A tyrosine in one of the target's helices is the landmark of this site, with a proline and a leucine nearby and several charged side chains around them. The target is a bacterial restriction endonuclease, possibly a single domain of it, and the binder is an 88-residue minibinder. All structures, and every gain, loss or lack of change reported here, are estimated by computation rather than measured.

Target sequence: MNTILNKIFKDFFRENIEVYNEFSFQHELGIYLREKLKKYGDFKVQFEKNSLEILGDNKPYPHEEIEKRFGNKKIRKKEIDIVIYDGESTNPKNLISSIELKYPRNGQVPESMYSFVKDIRFLEGLTKKGNQNEKFFDKGYFICIVDDHLFYEVKNKKDGIYKYFRNKDYGVKIQKITKKPTGKNQDYNNSNIELDKEYEGKWEPIDDKKKYLIIKV

Starting binder sequence: MSENSEKLMTVEVLGVEFDVIMDSSEDAKVYLFPVDGDLGGLHSFSVVSPESLSTWLSSPEAFNLDDHVQYLEERAEDKIKEYKEALS

Here is the predicted structure of the unmutated complex.
């Protein structure tokens, strides 16, 4: 399944299907996935699935399990951009992939970069083993489009969050601990993101200025 | 336009100084004004800024201001390069 999904994602970008914001990106990719997955089985592709309802409404997840997976008592209801499953979504064996998307259009670059790491952390919680050694999803994918050279252009100054996304040859190296570039005073010291591992990736071209990034979780 | 504008800081890029001005009616936007007036086409411009930028400046001990300042400087660099290209 991972090899199939990775190819479908790359083909989506090679076809340069028109998207103009994050909402259109989510829906065009979801529609594309439904079409391309038909020949491999009866896979379900759904949008905006409530993460607290992954296993159904009648079996709410314990708060202790949520804290273990996400490491934060303040986790709120969060919808997963795209989910892929086979059969009923209430059976853990049927959960295939969770996908988080970004396409920053009017946000400032360091806050957008921080939001990429937040999505990766969220995907770690969705793919991590729980109290009974079970996962929700087998694999997670963070996928983003940027149309601003400040996300990937190498600069002489290699400080802060920029060093993750501006490596040589369009490389991406995301470290385990990320300091929040913005926030309110009361949240500052508790706003660091701690990932389970480091991640590597590469900005790939869509056109002269647009690039995409895929991080497997 | 709101009558409430606040100078947040000054940044210097490639020898050009810019005042960073926040208009309280322009949530998530700040303006960069060249300090030395008319440079023959280098005009003020706006950037999208985090809602917390004014909070950062009032409480610098609580935030990593450096990442955002670098963003402002890099946008100003782009404008200076555009201006110089227009003169050639």
């Amino acid at each position: 399944m991972n090899t199939i999904l990775n190819k479908i994602f790359k083909d989506f970008f090679r076809e340069n299907i028109e998207v103009y914001n994050e909402f259109s990106f989510q829906h065009e990719l979801g529609i594309y996935l439904r079409e391309k997955l038909k020949k491999y089985g009866d896979f379900k592709v759904q949008f905006e699935k409530n993460s607290l309802e992954i296993l159904g409404d009648n079996k709410p997840y314990p708060h202790e399990e949520i804290e273990k997976r996400f490491g934060n008592k303040k986790i709120r209801k969060k919808e997963i951009d795209i989910v892929i499953y086979d059969g009923e979504s209430t059976n853990p064996k049927n959960l295939i992939s969770s996908i988080e998307l970004k396409y920053p259009r009017n946000g400032q670059v360091p806050e957008s970069m921080y939001s990429f790491v937040k999505d990766i952390r969220f995907l770690e919680g969705l793919t991590k083993k729980g109290n009974q050694n079970e996962k929700f999803f087998d694999k997670g994918y963070f996928i983003c489009i940027v149309d601003d050279h400040l996300f990937y252009e190498v600069k002489n100054k290699k400080d802060g969050i920029y060093k993750y996304f501006r490596n040589k040859d369009y490389g991406v190296k995301i470290q385990k601990i990320t300091k929040k570039p913005t926030g309110k005073n009361q949240d500052y010291n508790n706003s660091n993101i701690e990932l389970d591992k480091e991640y590597e990736g590469k900005w790939e071209p869509i056109d002269d200025k647009k690039k995409y990034l895929i991080i497997k979780v | 336009m709101s009558e409430n504008s606040e100078k947040l800081m000054t940044v210097e890029v490639l020898g050009v100084e810019f005042d960073v001005i926040m208009d309280s009616s322009e949530d998530a936007k700040v303006y960069l004004f060249p300090v030395d007036g008319d440079l023959g086409g280098l005009h003020s411009f706006s950037v999208v800024s985090p809602e917390s930028l004014s909070t950062w400046l009032s409480s610098p001990e609580a935030f990593n201001l450096d990442d955002h300042v670098q963003y402002l400087e890099e946008r100003a660099e782009d404008k200076i390069k555009e201006y110089k290209e227009a003169l050639s």

That tyrosine is the target's Tyr162, met by Asp67 and Gln70 in the binder's second helix. Each design changes a binder residue and is compared with the reference, the best design up to that point, initially the starting binder.

## Design 1: His68Tyr

His68, in the second helix, only grazes the target's Gln108 and Pro110. The His68Tyr substitution is predicted to enhance affinity for the target. The tyrosine rests against Gln108, so the larger ring probably turns a marginal contact into a useful one. The gain comes even though the binder's Lys81 now lies near the like-charged Lys155 of the target. This design becomes the reference.

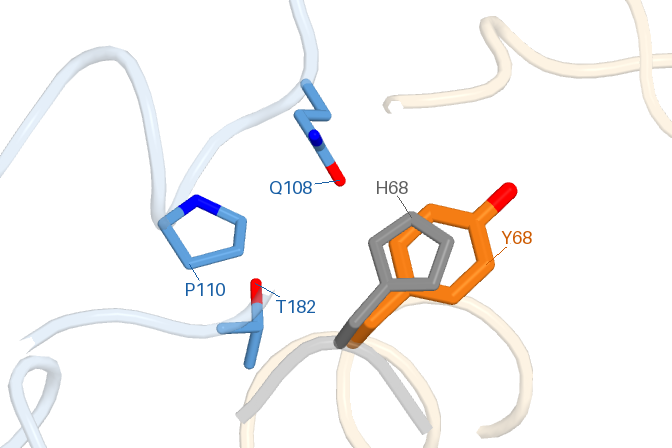
His68Tyr, with the old side chain in gray, the new one in orange, and target residues Gln108, Pro110 and Thr182 in blue. These views use one predicted model apiece and draw its polar contacts as dashes; the text follows the consensus of the predictions, so the two can differ.

## Design 2: Glu74Met

Glu74, further along the helix, lies against the target's Leu150 and Lys155 and forms a salt bridge with its Arg166. The binder with Glu74Met is a much weaker predicted hit than the reference, and cannot be placed reliably on the target. Methionine could supply nonpolar contact but has no charge to pair with Arg166, which is the likely problem.

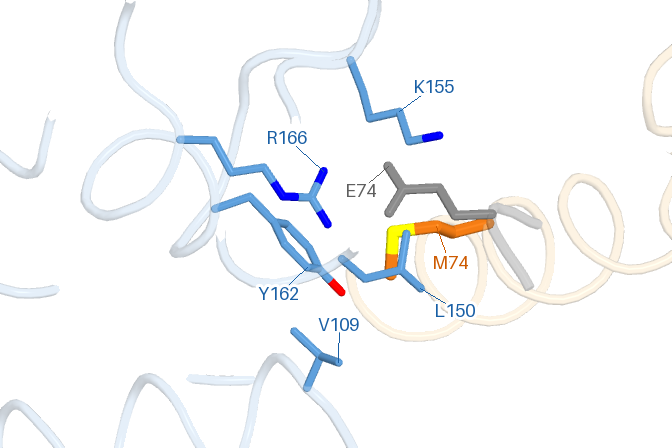
Glu74Met laid onto the earlier design's pose, with target residues Leu150, Lys155 and Arg166.

## Design 3: Val48Ile

Val48, in a binder loop, lightly brushes the target's Asn106, Gly107 and Gln108. If the binder takes on Val48Ile, its engagement with the target is expected to be severely impaired. No dependable binding arrangement emerges. Such faint contacts do not explain why one added methylene group costs so much.

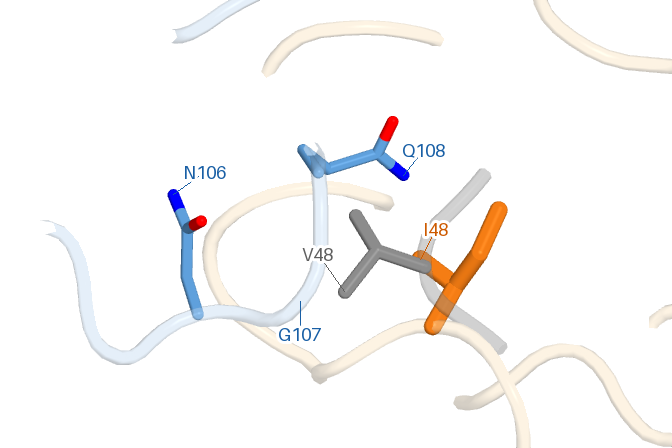
Val48Ile beside target residues Asn106, Gly107 and Gln108.

## Design 4: Asp78Leu

Asp78, in the second helix, hydrogen-bonds to the target's His149. With Asp78Leu, the binder is predicted to bind far less avidly, and its position on the target becomes uncertain. Leucine is similar in shape to aspartate but cannot accept a hydrogen bond, suggesting that this position needs polarity more than bulk.

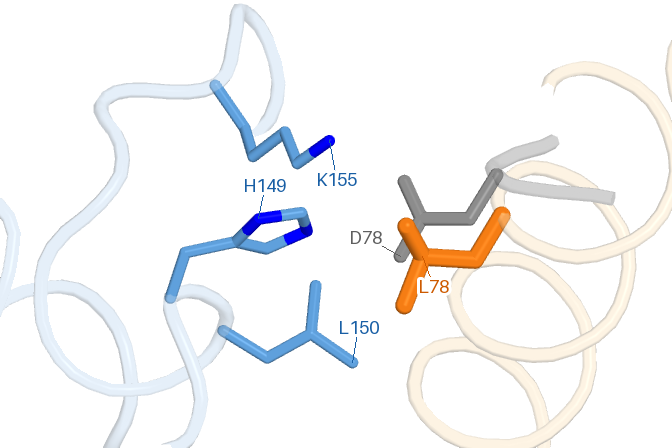
Asp78Leu with target residues His149, Leu150 and Lys155.

## Design 5: Gln70Phe

Gln70 lies against the target's Lys157 and Tyr162 and hydrogen-bonds to the Lys157 backbone. According to the prediction, the Gln70Phe variant binds far worse than the reference. The modelled complex is too uncertain to assign contacts. A phenyl ring might pair with Tyr162, but it cannot make the amide's hydrogen bond, and that loss plausibly dominates.

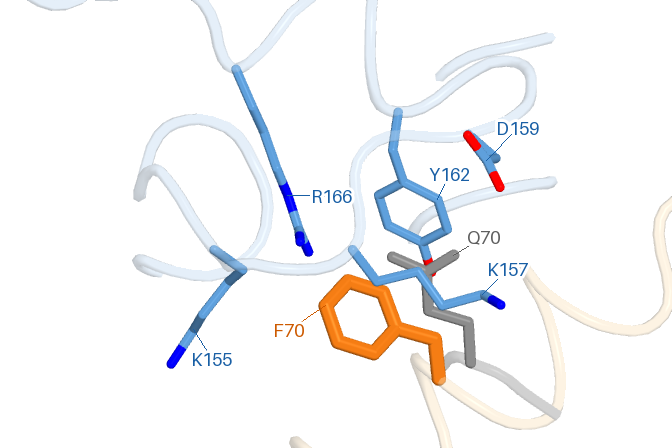
Gln70Phe with target residues Lys157, Asp159 and Tyr162.

## Design 6: Tyr71Arg

Tyr71, in the middle of the second helix, nestles among the target's Gln108, Val109, Pro110 and Leu150, while its backbone hydrogen-bonds to Tyr162. Computed affinity after Tyr71Arg stands far below that of the reference, with no trustworthy placement of the binder. A flexible, charged side chain is probably a poor substitute for a flat ring on this largely nonpolar patch.

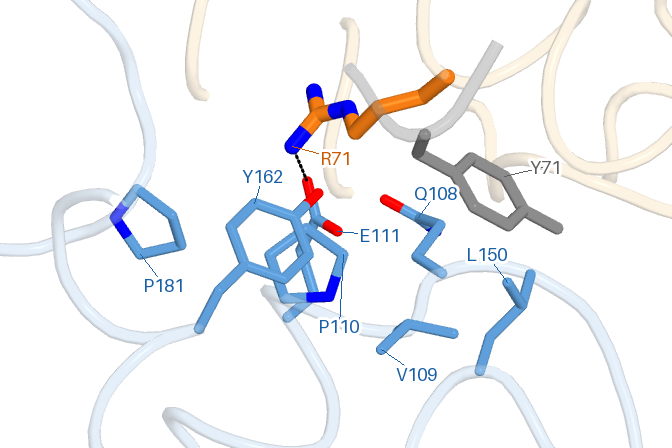
Tyr71Arg with target residues Val109, Pro110, Leu150 and Tyr162.

## Design 7: Arg75Tyr

One helical turn along, Arg75 forms a salt bridge with the target's Asp148 and leans on its Leu150. The Arg75Tyr substitution sharply reduces predicted affinity, and the binder finds no well-defined position. Tyrosine could in principle cover the leucine, but it leaves Asp148 without a positive partner, which likely accounts for the drop.

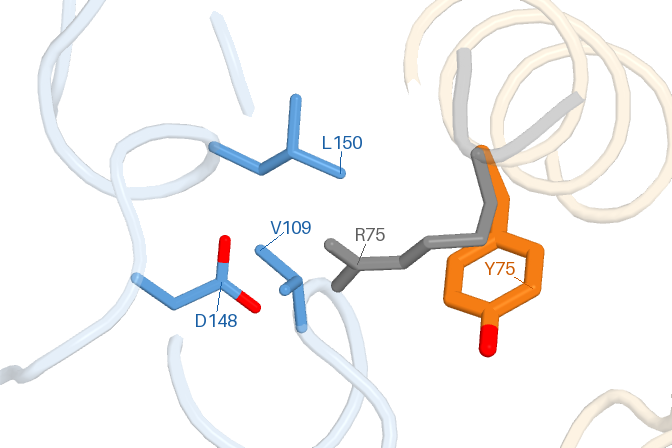
Arg75Tyr laid onto the earlier design's pose, with target residues Val109, Asp148 and Leu150.

## Design 8: Tyr71Trp

This change gives a larger aromatic ring to position 71, where tyrosine contacts the target's Gln108, Val109, Pro110 and Leu150. The binder with Tyr71Trp is modelled as a far weaker hit than the reference. Again no reliable complex results. Taken with the arginine variant, this suggests that the patch suits the particular size and shape of tyrosine, and that aromatic character alone is insufficient.

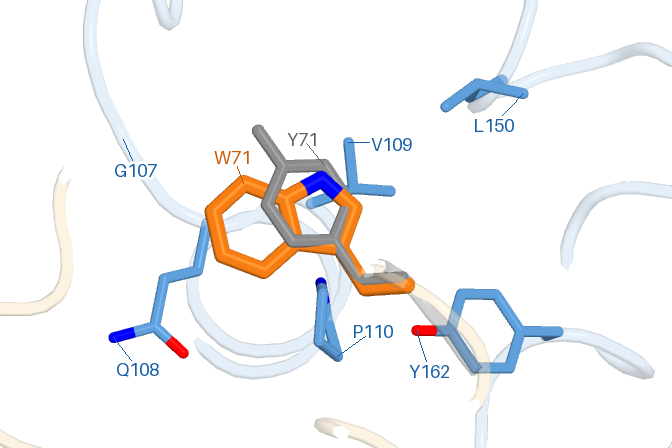
Tyr71Trp with target residues Gly107, Val109, Pro110 and Leu150.

## Design 9: Ser44Val

Ser44, in the binder's fourth strand, has no persistent contact with the target. If the binder takes on Ser44Val, its engagement is predicted to be greatly enhanced. The valine makes no lasting contact either, but the binder shifts on the target. Its Ser46 now hydrogen-bonds to the backbone of the target's Val109, its Val47 pairs backbone to backbone with Gly107, and its Ser49 backbone bonds to Glu111. In exchange, the binder's Pro50 leaves Gln108, and its Tyr71 loses both the Pro110 contact and the backbone bond to Tyr162.

The effect appears indirect. Valine favors strand conformations and may steady the segment that now meets the target, although the contacts do not establish this. The design, carrying His68Tyr/Ser44Val, becomes the reference.

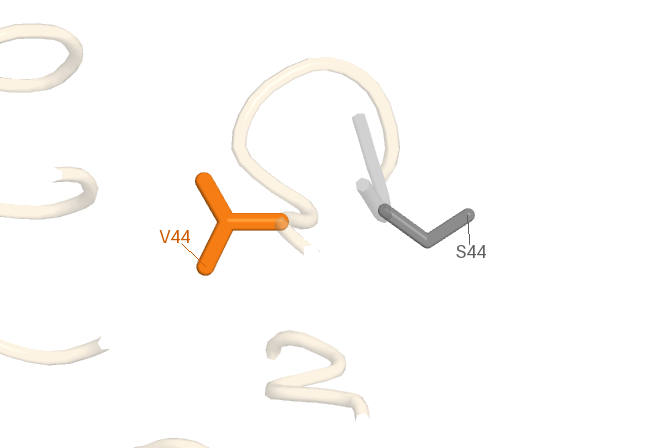
Ser44Val, with the old binder laid onto the new pose and no target residue close enough to be drawn.

## Design 10: Val48Trp

In the shifted arrangement, the binder's Val48 only skims the target's Glu111. With Val48Trp, the binder is expected to bind much less avidly, and it cannot be positioned with confidence. Both larger residues tried here fare badly, so extra bulk may disturb this loop, though the contacts themselves offer no explanation.

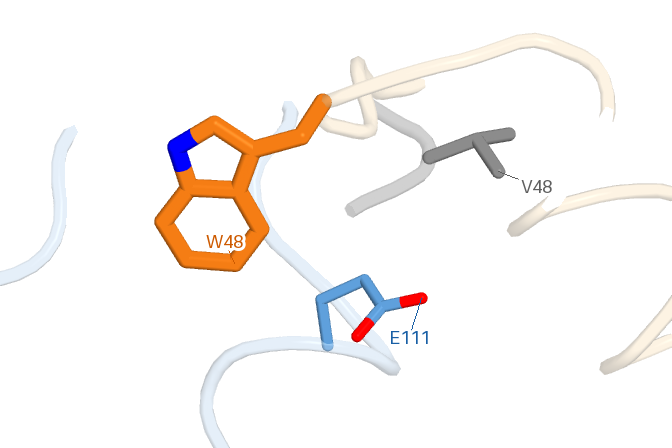
Val48Trp laid onto the earlier design's pose, with target residue Glu111.

## Design 11: Glu51Gln

Glu51, in the binder's first helix, forms a salt bridge with the target's Lys118. According to the prediction, the Glu51Gln variant binds far worse than the reference. Its placement is unresolved. Glutamine keeps nearly the same shape while removing the charge, which points to the ion pair as the important feature.

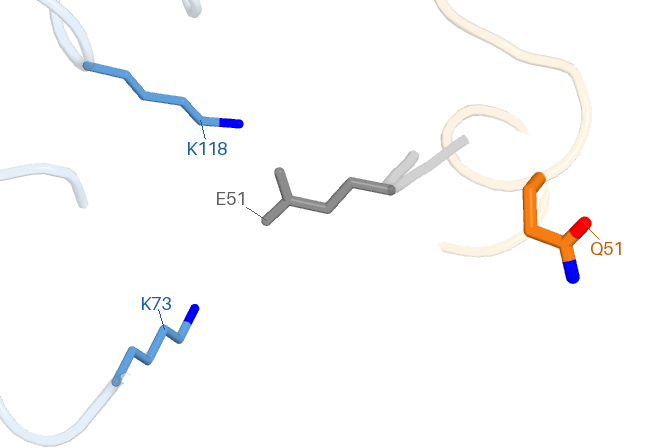
Glu51Gln laid onto the earlier design's pose, with target residues Lys73 and Lys118.

## Design 12: Asp67Tyr

Asp67, early in the second helix, sits against the target's Pro110, Tyr114 and Ile161. It hydrogen-bonds to Tyr114 and the Ile161 backbone, and its own backbone bonds to Tyr162. Predicted affinity after Asp67Tyr stands far below that of the reference. The ring touches Pro110, Ile161, Tyr162 and Pro181, the bond to Tyr162 survives, and the binder's Glu51 gains a salt bridge with the target's Lys180. The hydrogen bonds to Tyr114 and Ile161 disappear, however, and the new contacts apparently cannot compensate.

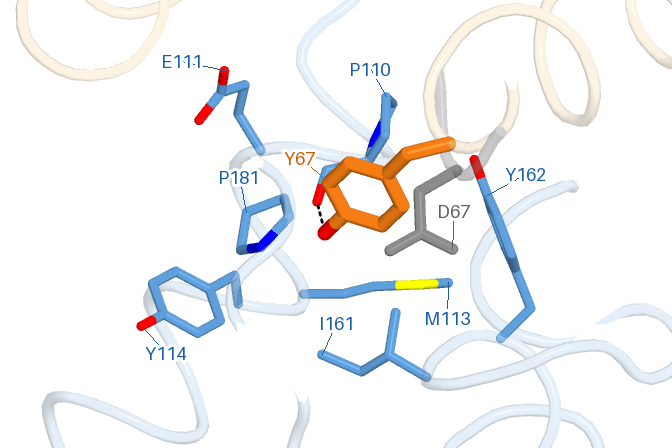
Asp67Tyr with target residues Pro110, Tyr114, Ile161, Tyr162 and Pro181.

## Design 13: Glu51Arg

This change reverses the charge of Glu51, the binder's partner for the target's Lys118. The Glu51Arg substitution is computed to reduce affinity greatly, leaving no credible binding arrangement. Arginine might repel the lysine, but neutral glutamine is also very costly, so loss of the negative charge is the simplest explanation for both.

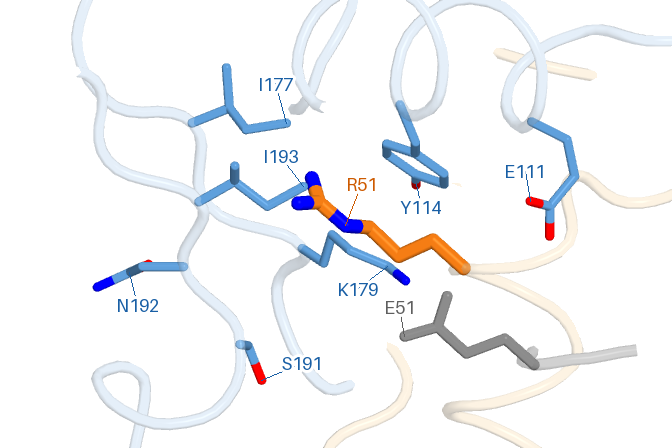
Glu51Arg laid onto the earlier design's pose, with target residues Glu111, Tyr114 and Lys179.

## Design 14: Asp67Ser

Here a small polar residue replaces Asp67, whose side chain bonds to the target's Tyr114 and Ile161 and touches its Pro110. The binder with Asp67Ser is a far weaker predicted hit than the reference. At this position only the backbone bond to Tyr162 remains. Since both a larger and a smaller residue lose the same hydrogen bonds, aspartate's reach and carboxylate seem to be what the site requires.

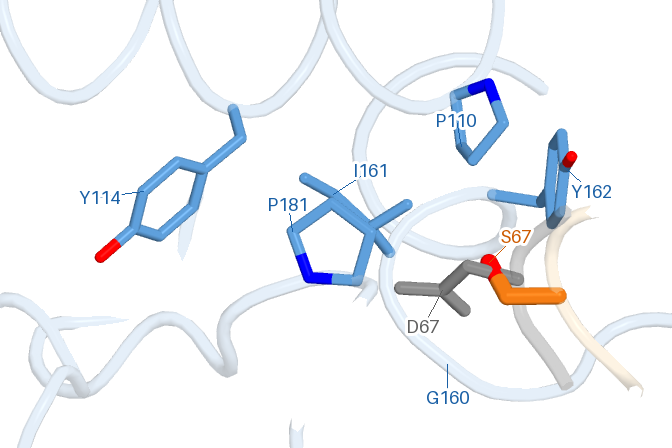
Asp67Ser with target residues Pro110, Tyr114, Ile161 and Tyr162.

## Design 15: Asp66Gln

Asp66, near the start of the second helix, makes only glancing contact with the target's Thr182. If the binder takes on Asp66Gln, its modelled engagement is impaired. The glutamine finds no stable partner, and the neighboring Asp67 loses its hydrogen bond to the backbone of the target's Ile161. Aspartate often stabilizes the start of a helix, so Asp66 may help hold its neighbor in place.

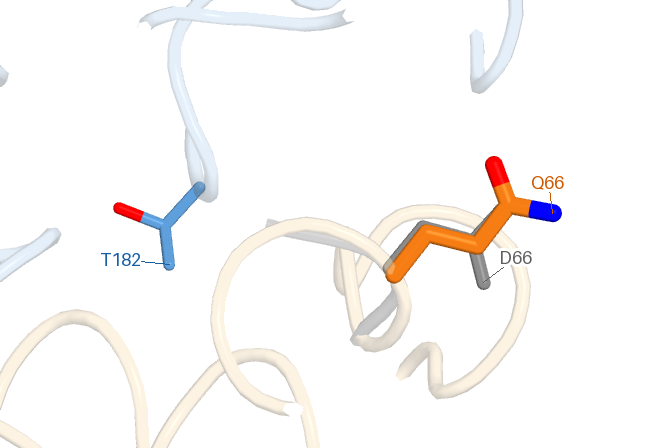
Asp66Gln beside target residue Thr182.

## Design 16: Gln70His

In the current reference, Gln70 hydrogen-bonds to the backbone of the target's Lys157 and rests on its Tyr162. With Gln70His, the binder is predicted to bind less avidly. Histidine keeps the Tyr162 contact but not the hydrogen bond. Although the ring can donate such bonds, it is probably too short or rigid to make this one.

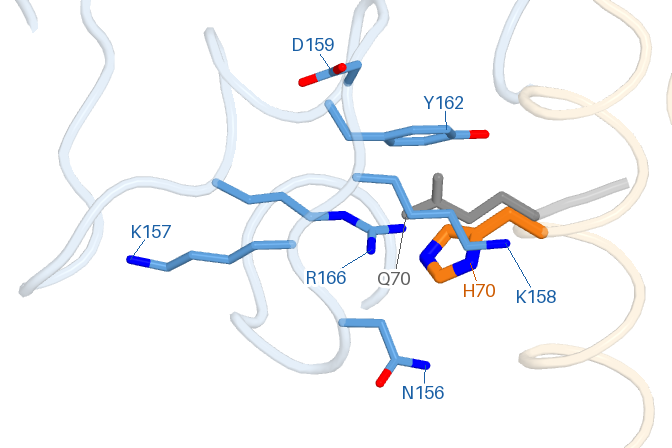
Gln70His with target residues Lys157, Asp159 and Tyr162.

## Design 17: Gln70Glu

This change turns the amide of Gln70, which bonds to the target's Lys157 backbone beside Tyr162, into a carboxylate. According to the prediction, the Gln70Glu variant binds worse than the reference. Glutamate touches both Lys157 and Tyr162, yet the hydrogen bond is gone. A carboxylate cannot donate to a backbone carbonyl, and a missing, well-placed donor would account for the phenylalanine and histidine results too.

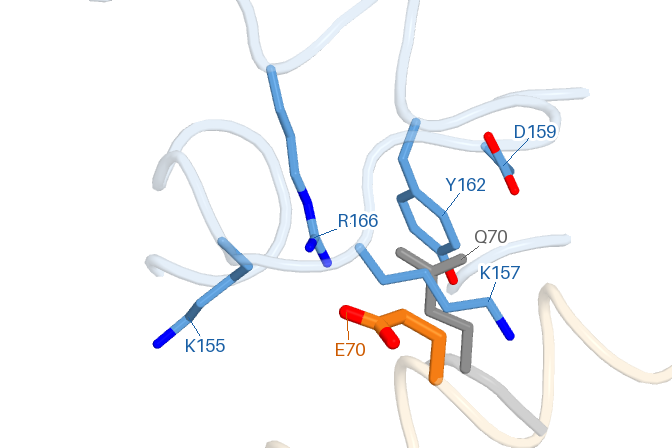
Gln70Glu with target residues Lys155, Lys157 and Tyr162.

## The final design and what the target favors

The best design overall is Ser44Val/His68Tyr. It is predicted to bind far better than the starting binder, through a confidently modelled interface.

Final binder sequence: MSENSEKLMTVEVLGVEFDVIMDSSEDAKVYLFPVDGDLGGLHVFSVVSPESLSTWLSSPEAFNLDDYVQYLEERAEDKIKEYKEALS

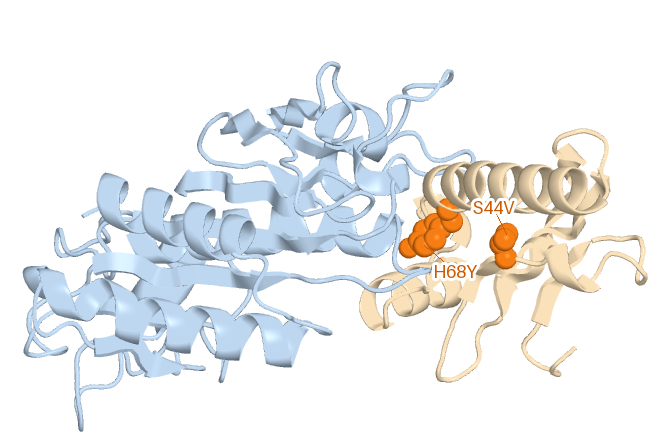
The whole final complex, with the target in pale blue, the binder in pale orange, and the side chains that differ from the start as orange spheres.

The predictions favor a binder whose second helix carries closely matched side chains. Position 67 calls for aspartate to bond with the target's Tyr114 and Ile161, and position 70 for glutamine to reach the Lys157 backbone. Tyrosine is favored at 68, where it finally contacts Pro110 and bonds to Glu111. It is also favored at 71, where it lies against Val109 and Leu150 and bonds to Asn106 and Gly107, although alternatives there were tried only before the binder shifted. Around these, the binder's Glu51, Glu74, Arg75 and Asp78 complement the target's Lys118, Arg166, Asp148 and His149, respectively.

Beyond the helix, the predictions favor valine at 44, probably as indirect support for the hydrogen bonds that binder residues 46, 47 and 49 make with the target's Val109, Gly107 and Glu111. The backbone of the binder's Glu61 and Phe63 also bonds to the target's Gly183 and Thr182, though neither position was varied.

The predictions disfavor trading a salt bridge or side-chain hydrogen bond for nonpolar bulk, neutralizing or reversing the charge at 51, enlarging Val48, and lengthening Asp66 to glutamine. Even residues with little direct contact can matter greatly to computed binding at this site.